Client: Which surface of the target does the binder cover?

Consultant: The target is an EthD domain-containing protein from Alphaproteobacteria, and the helical minibinder lies across a helical face and the neighbouring strand. Every structure and outcome here is computed, not measured.

Client: The target sequence is: MFKAIILLKRRDDLPEAQFRDWWLSGHAPLVRQLPGLRKAVFNLLHEAPYDGVSELWFDSQADFEAAYATEAGKAVAADTLAHVSARIRMLAEEHVIVGA

The starting binder is: DNREFPRLYALMERLEEKAAEGEDVSSIAREIERVLARIERAAREEEDPERADRMRRALEVGRRFLREFKEGSLTPEEAKKLRSDLVALVALI

Co-folded model of the target and the binder:
């Protein structure tokens, strides 16, 4: 299982409540359309230098890259770039210690 | 870096908007040049060769956008295509 972690900082002219409404109500529906996406979690951050962290699971890095090459993936990426002042993508190898 | 690509995208979109309204966009074009210079420097300092390659390819998209704009060959459709190409690269940076 491949995991991407994306840190987002809202634009200076976008209040926190409007970022939350956009991210959860406007952006999340676009993310649901990504082909090959297995799971997605949006984390609203508190007392942090960034406003949100998304976690996206795919079967492979190749599947992640293919998803973002589609029109659905381009729409997700464009919507992100339009609402943030900073974005960091990290590739993650997930190791579950407790849970499933 | 992590701020430069969102800024580049916003400036390209604003240049297109202002140009369509018949406004002078020379200050926007100069700011795009400054952002591209910062991306070029960041790409040279990037240690991951795949990320550096994607950054250089994104840089070329932005340079092509400016070049075609200055030559008068940047149609609205080509501008949208170049922004779409930028988005696809940035998503993987």
């Amino acid at each position: 299982m491949f995991k991407a972690i994306i840190l987002l900082k809202r634009r200076d002219d976008l209040p926190e409540a409007q970022f939350r409404d956009w991210w959860l109500s406007g952006h999340a529906p676009l993310v649901r359309q990504l082909p090959g996406l297995r799971k997605a979690v949006f984390n609203l951050l508190h007392e942090a230098p960034y406003d949100g962290v998304s976690e996206l699971w795919f079967d492979s890095q190749a599947d992640f890259e293919a998803a973002y090459a589609t029109e659905a993936g381009k729409a997700v990426a464009a919507d992100t770039l339009a609402h943030v002042s900073a974005r960091i993508r990290m590739l993650a190898e997930e190791h579950v210690i407790v849970g499933a | 870096d992590n701020r430069e690509f969102p800024r580049l995208y916003a400036l390209m979109e604003r240049l297109e908007e202002k140009a369509a309204e018949g406004e002078d966009v020379s200050s926007i074009a100069r700011e795009i040049e400054r952002v591209l210079a910062r991306i070029e420097r960041a790409a040279r300092e990037e240690e991951d060769p795949e990320r550096a390659d994607r950054m250089r390819r994104a840089l070329e998209v932005g340079r092509r956008f400016l070049r075609e704009f200055k030559e008068g060959s940047l149609t609205p459709e080509e501008a949208k295509k170049l922004r779409s190409d930028l988005v696809a690269l940035v998503a993987l940076i």

What happens with tyrosine 9 to phenylalanine, serine 84 to alanine and leucine 86 to phenylalanine in the binder?

Consultant: Tyr9 rests on target Leu81, while the other two have no steady contact. The modelled interface improves, and this variant becomes the template, the design that further changes build on. Phe9 adds target Ala82, Phe86 grazes Leu81, and binder Ala88 meets target Lys74. Nonpolar rings plausibly suit this patch, though no change is tested alone.

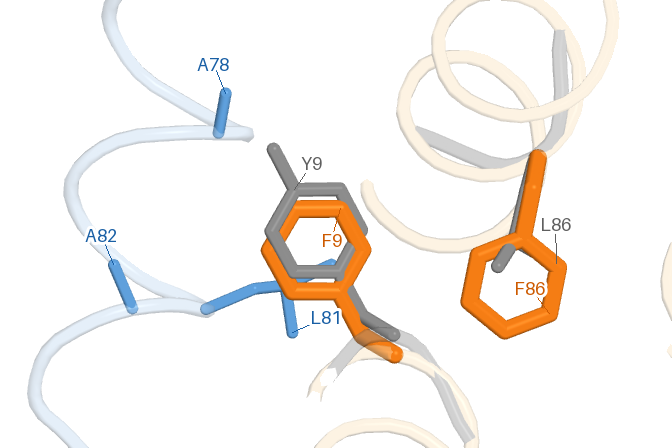
Tyrosine 9 to phenylalanine and leucine 86 to phenylalanine near target Ala78, Leu81 and Ala82, with old side chains gray, new ones orange and target residues blue. These views use one predicted model apiece and draw its polar contacts as dashes; the text counts only contacts that most of the models share.

Client: What about arginine 3 to threonine, proline 6 to alanine and arginine 54 to methionine?

Consultant: Arg3 touches target Ala86, Pro6 covers target Leu81, Val84, Ser85 and Ala86, and Arg54 forms a salt bridge with target Glu65. Predicted affinity decreases sharply, and no reliable pose emerges. Losing the proline's broad contact is one possible cause.

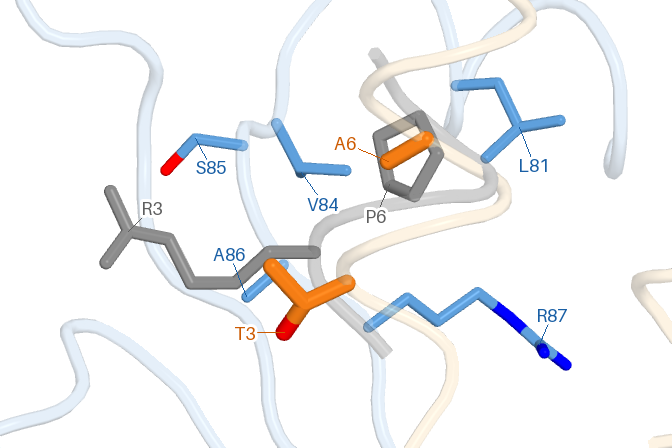
Proline 6 to alanine and arginine 3 to threonine beside target Leu81 and Val84 through Arg87.

Client: And asparagine 2 to aspartate with arginine 54 to asparagine?

Consultant: Asn2 lies against target Ile88, and Arg54 pairs with Glu65 while close to the like-charged target Arg89. The ranking hardly moves, so the template stays. Asp2 hydrogen-bonds to target Tyr50 and the Arg87 backbone, while Asn54 loses contact. Either the salt bridge matters little or the changes offset each other.

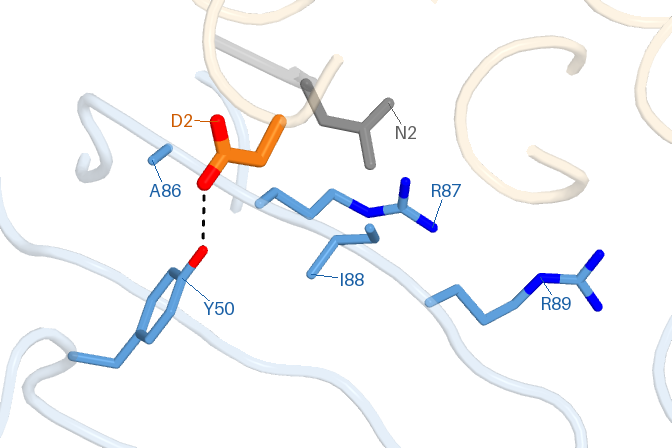
Asparagine 2 to aspartate near target Tyr50, Arg87 and Ile88.

Client: How about valine 87 to asparagine and leucine 92 to tyrosine?

Consultant: Val87 sits on target Ala77, Ala78 and Leu81. Leu92 contacts target Phe64 and Glu65 and bonds to Arg89 through the backbone. The calculation strongly disfavors the pair and finds no trustworthy placement. A polar amide may suit that nonpolar patch badly, or the tyrosine may be too bulky.

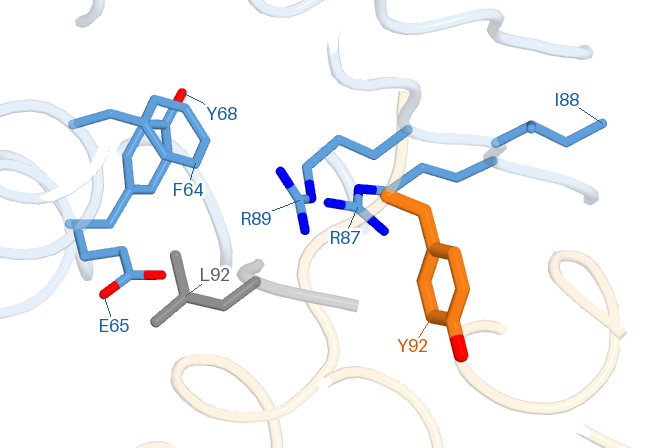
Leucine 92 to tyrosine, overlaid on the template's pose, near target Phe64, Glu65 and Tyr68.

Client: Proline 6 to glutamate, lysine 18 to leucine and glutamate 71 to arginine?

Consultant: Only Pro6 has steady contacts, around target Leu81 and Val84. This is a much poorer predicted binder, with an uncertain pose. Charge against those nonpolar residues is the likeliest problem, although the other changes could affect the fold.

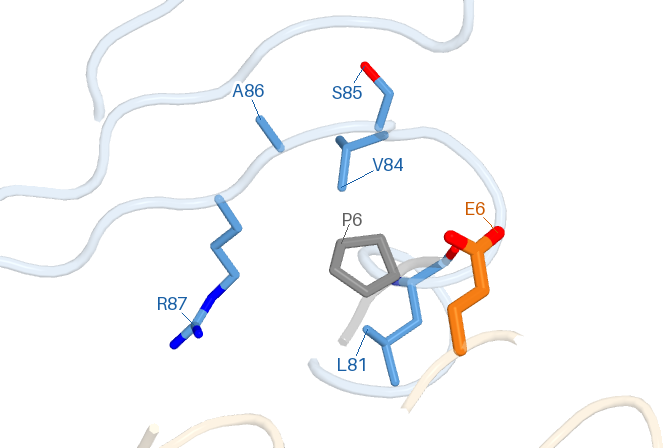
Proline 6 to glutamate beside target Leu81, Val84, Ser85 and Ala86.

Client: Arginine 3 to tyrosine with proline 6 to threonine?

Consultant: Both original residues touch target Ala86, with Pro6 extending to Leu81. The variant ranks far worse and has no dependable pose. Every replacement of Pro6 shares this result, suggesting that its compact, rigid ring matters, but each comes with other changes.

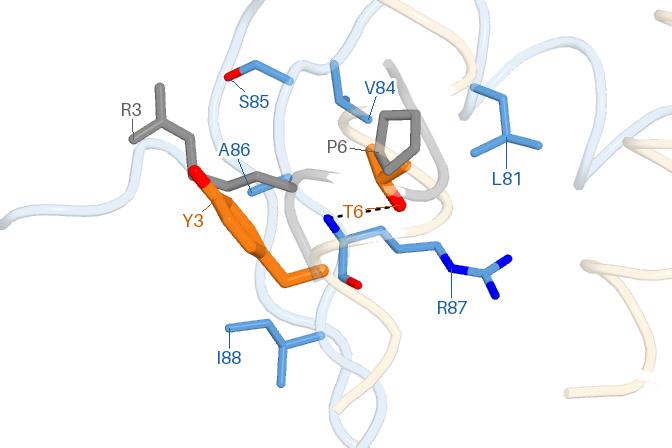
Proline 6 to threonine and arginine 3 to tyrosine near target Leu81 and Val84 through Ile88.

Client: What does isoleucine 93 to leucine do?

Consultant: Ile93, the binder's terminal residue, only brushes target Arg87 and Arg89. The modelled interface deteriorates. Leu93 brushes just Arg87, and binder Arg54 loses its bridge to Glu65. That bridge was lost earlier without a net cost, so the contacts offer no clear explanation.

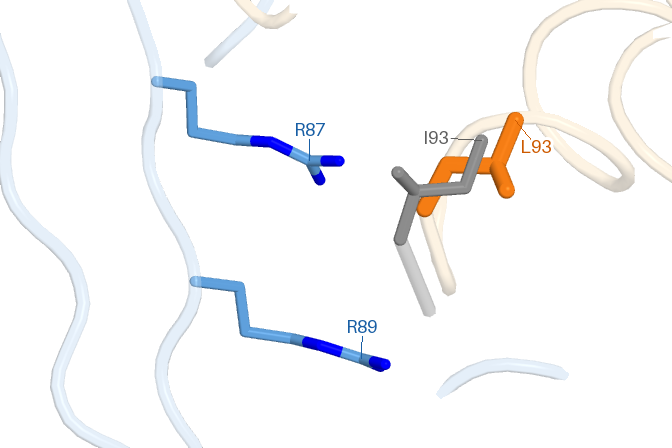
Isoleucine 93 to leucine beside target Arg87 and Arg89.

Client: And valine 87 to alanine?

Consultant: Val87 presses against target Ala77, Ala78 and Leu81. Predicted affinity increases greatly, making this the new template. Ala87 keeps those contacts, while binder Phe9 reaches Ala78, Phe86 settles onto Leu81, and Asp85 forms a salt bridge with target Lys74. The smaller side chain probably lets the helices sit closer.

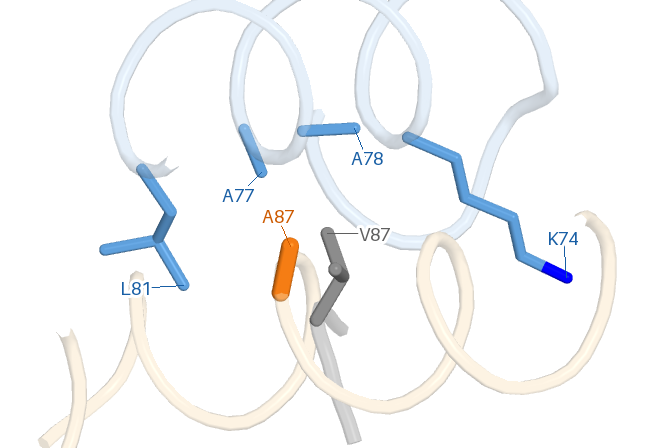
Valine 87 to alanine facing target Lys74, Ala77, Ala78 and Leu81.

Client: Phenylalanine 9 to asparagine, arginine 54 to isoleucine and alanine 84 to arginine?

Consultant: Phe9 covers target Ala78, Leu81 and Ala82, Arg54 pairs with Glu65, and Ala84 skims target Lys74 and Ala78. The result ranks far worse, without a credible pose. Asparagine gives up a broad nonpolar surface, and the new arginine may be repelled by Lys74.

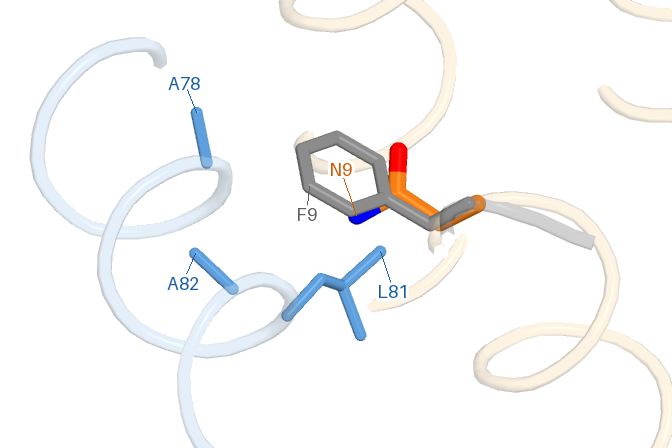
Phenylalanine 9 to asparagine, overlaid on the template's pose, near target Ala78, Leu81 and Ala82.

Client: Phenylalanine 9 to leucine, alanine 87 to lysine and alanine 91 to glycine?

Consultant: Phe9 and Ala87 share target Ala78 and Leu81, and Ala91 touches target Tyr68. The combination is heavily disfavored by the calculation, which cannot place it reliably. A long, charged lysine where alanine fits seems the main suspect, though the other changes also remove nonpolar surface.

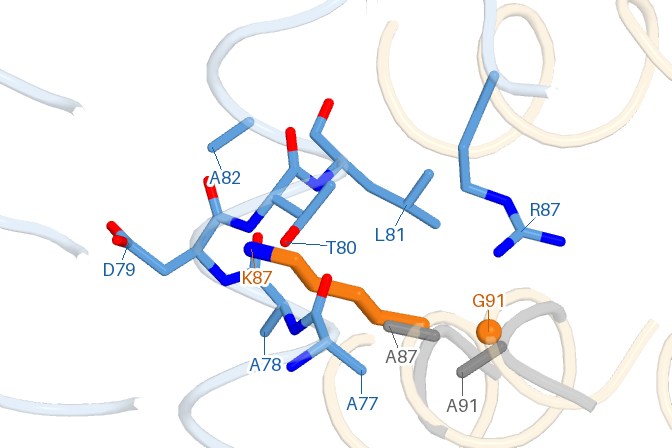
Alanine 91 to glycine and alanine 87 to lysine, overlaid on the template's pose, near target Ala77 through Ala82 and Arg87.

Client: What about valine 90 to threonine with leucine 92 to methionine?

Consultant: Val90 lies on target Leu81, Leu92 lies on target Phe64, Glu65 and Tyr68, and they make backbone hydrogen bonds to target Arg87 and Arg89 respectively. Predicted affinity drops steeply. Met92 keeps its partners, whereas Thr90 keeps the bond but loses Leu81. That points tentatively to the hydroxyl replacing a methyl group.

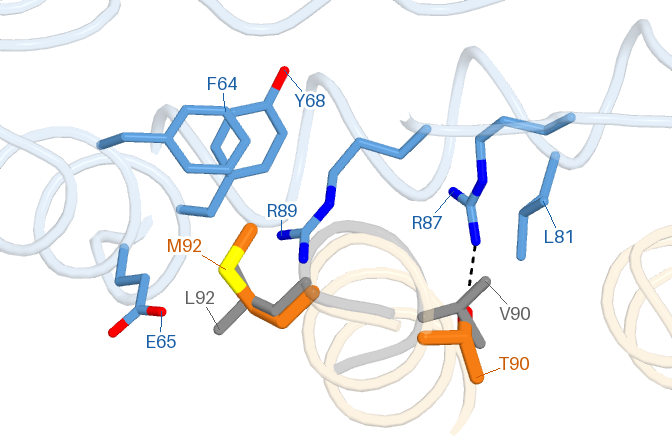
Leucine 92 to methionine and valine 90 to threonine near target Phe64, Tyr68, Leu81 and Arg89.

Client: Phenylalanine 9 to isoleucine, glutamate 13 to histidine and alanine 91 to phenylalanine?

Consultant: Phe9 spans target Ala78, Leu81 and Ala82, Glu13 grazes target Arg11 and Ala82, and Ala91 meets Tyr68. The modelled interface deteriorates badly. Phe91 adds contacts including target Ala77, Thr80 and Leu81, but Ile9 retains only Leu81, His13 loses touch, and binder Phe86 leaves Leu81. The new ring may gain its contacts by displacing its neighbours.

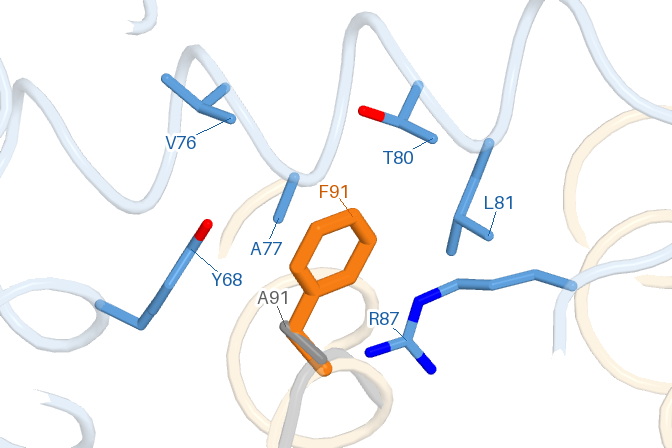
Alanine 91 to phenylalanine among target Tyr68, Ala77, Thr80 and Leu81.

Client: Alanine 84 to glycine and isoleucine 93 to serine?

Consultant: Ala84 lightly touches target Lys74 and Ala78, and Ile93 skims Arg89. This gives a far poorer predicted binder whose position is unresolved. Such faint contacts do not explain it, although glycine could loosen the helix.

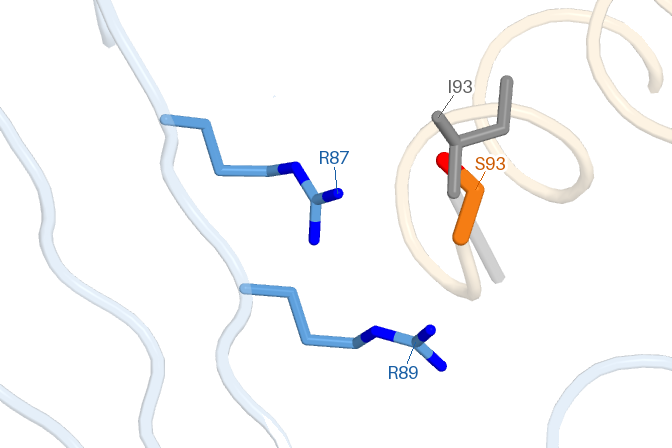
Isoleucine 93 to serine, overlaid on the template's pose, beside target Arg87 and Arg89.

Client: And glutamate 13 to valine?

Consultant: Glu13 just reaches target Arg11 and Ala82. Predicted affinity is essentially unchanged, and the template stays. Val13 makes no steady contact, so this edge position appears to contribute little.

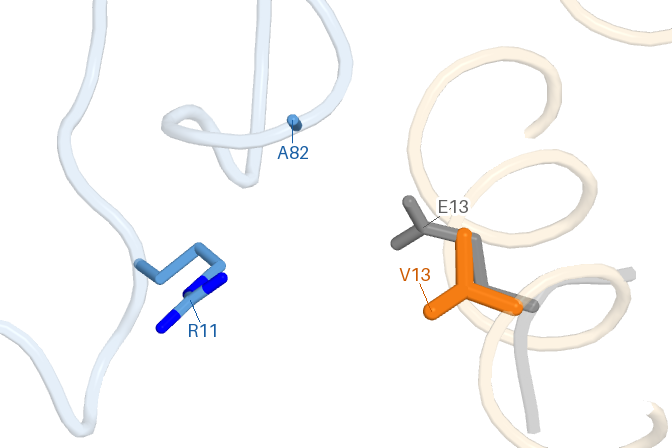
Glutamate 13 to valine near target Arg11 and Ala82.

Client: Alanine 10 to glutamine with alanine 88 to glycine?

Consultant: Ala10 has no steady partner, and Ala88 rests on target Lys74. The calculation favors this variant, which becomes the template. Gln10 contacts target Arg11 and Ala82 and hydrogen-bonds to the backbone of target Leu81 and Val84. Gly88 touches the target only lightly and binder Ala84 settles on Lys74, while Pro6 loses target Ala86 and Ala87 loses Leu81. The amide plausibly satisfies exposed backbone where the target helix ends, though the glycine may contribute too.

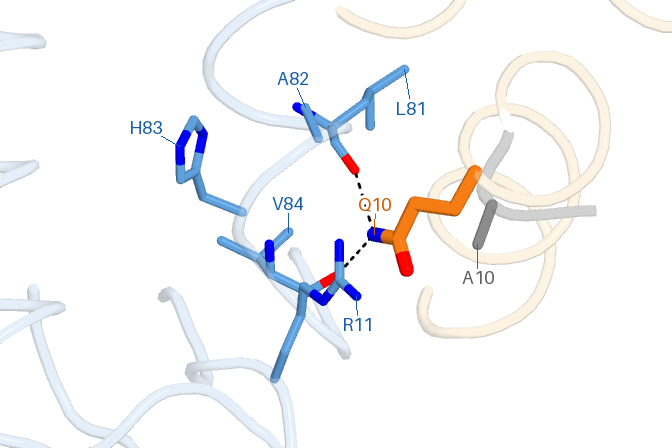
Alanine 10 to glutamine beside target Arg11 and Leu81 through Val84.

Client: Asparagine 2 to aspartate and alanine 87 to isoleucine?

Consultant: Asn2 touches target Ile88 and pairs backbones with target Arg87, and Ala87 sits on Ala77 and Ala78. The variant ranks worse. Asp2 adds a hydrogen bond to Tyr50 and Ile87 reaches Lys74, but binder Ala84 and Asp85 lose Lys74, and Pro6 loses target Ser85. As with valine, the extra bulk probably holds the helices apart.

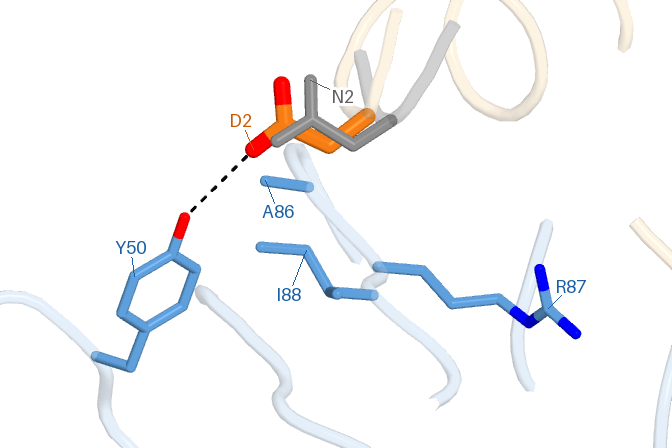
Asparagine 2 to aspartate near target Tyr50 and Ala86 through Ile88.

Client: Phenylalanine 9 to tryptophan with valine 90 to tyrosine?

Consultant: Both touch target Leu81, and Phe9 also covers Ala78 and Ala82. Predicted affinity decreases. Trp9 keeps those partners and Tyr90 adds contact with target Arg87, but binder Gln10 loses Ala82. The larger rings may crowd the area around Leu81.

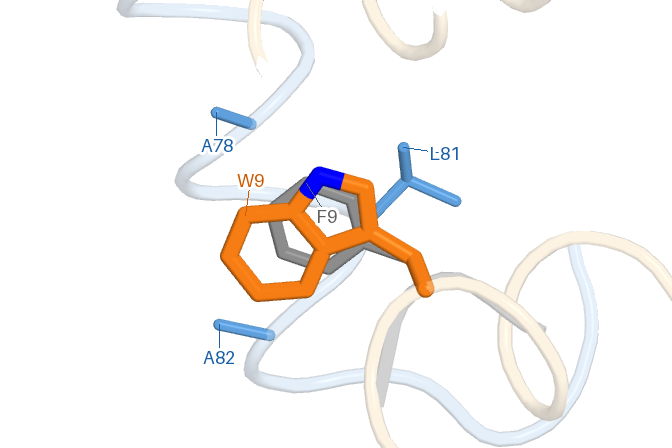
Phenylalanine 9 to tryptophan against target Ala78, Leu81 and Ala82.

Client: What about leucine 92 to serine?

Consultant: Leu92 leans on target Phe64 and Glu65, with a backbone bond to Arg89. The variant ranks about level, so the template is kept. Ser92 loses the packing but retains the bond, suggesting that the main chain matters more here than the side chain.

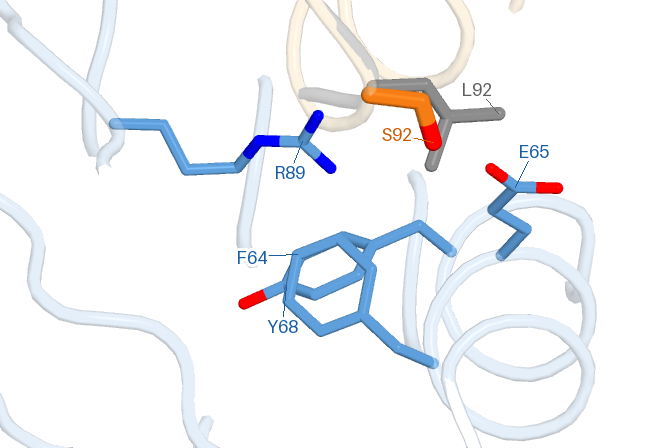
Leucine 92 to serine near target Phe64, Glu65, Tyr68 and Arg89.

Client: Arginine 3 to tyrosine, phenylalanine 9 to methionine and glutamate 13 to lysine?

Consultant: Arg3 touches target Ala86, Phe9 covers Ala78, Leu81 and Ala82, and Glu13 brushes Ala82. This is a poorer predicted binder. Tyr3 and Lys13 keep the old contacts, while Met9 loses Ala82, so the flexible chain may cover the patch less well than the ring.

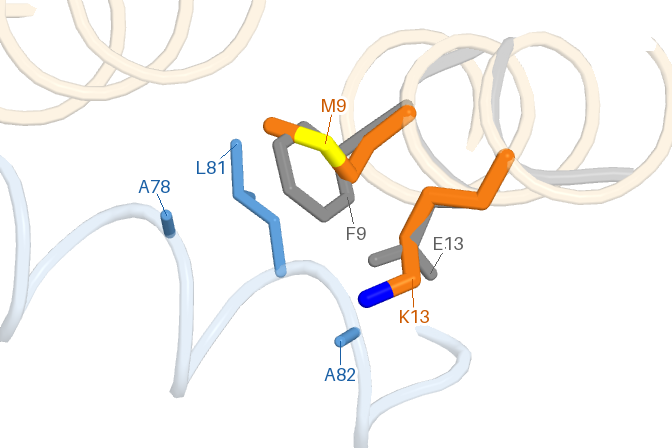
Phenylalanine 9 to methionine and glutamate 13 to lysine near target Ala78, Leu81 and Ala82.

Client: Which design ranks best overall?

Consultant: The template carrying Phe9, Gln10, Ala84, Phe86, Ala87 and Gly88. It ranks far better than the start, with a confidently predicted interface. Its sequence is: DNREFPRLFQLMERLEEKAAEGEDVSSIAREIERVLARIERAAREEEDPERADRMRRALEVGRRFLREFKEGSLTPEEAKKLRADFAGLVALI

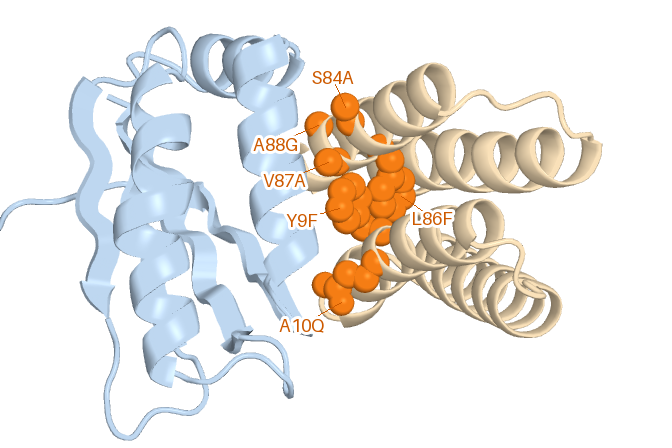
The final complex, with the target pale blue, the binder pale orange and side chains that differ from the start as orange spheres.

Client: So what does this target want from a binder?

Consultant: The predictions favor close, nonpolar packing around target Leu81, supplied by binder Pro6, Phe9, Phe86 and Val90. The clearest preference is for a small alanine at binder position 87, facing target Ala77 and Ala78. Around that core, they favor binder Gln10 bonding to the target backbone, Asp85 pairing with Lys74, and backbone bonds from positions 2, 90 and 92 to target Arg87 and Arg89. Binder position 13 tolerates valine, and position 92 tolerates serine.

They disfavor bulk at binder position 87 and, less certainly because those changes come in groups, replacing Pro6 or Phe9, putting polar groups into the nonpolar core, or adding large rings at positions 90 and 91.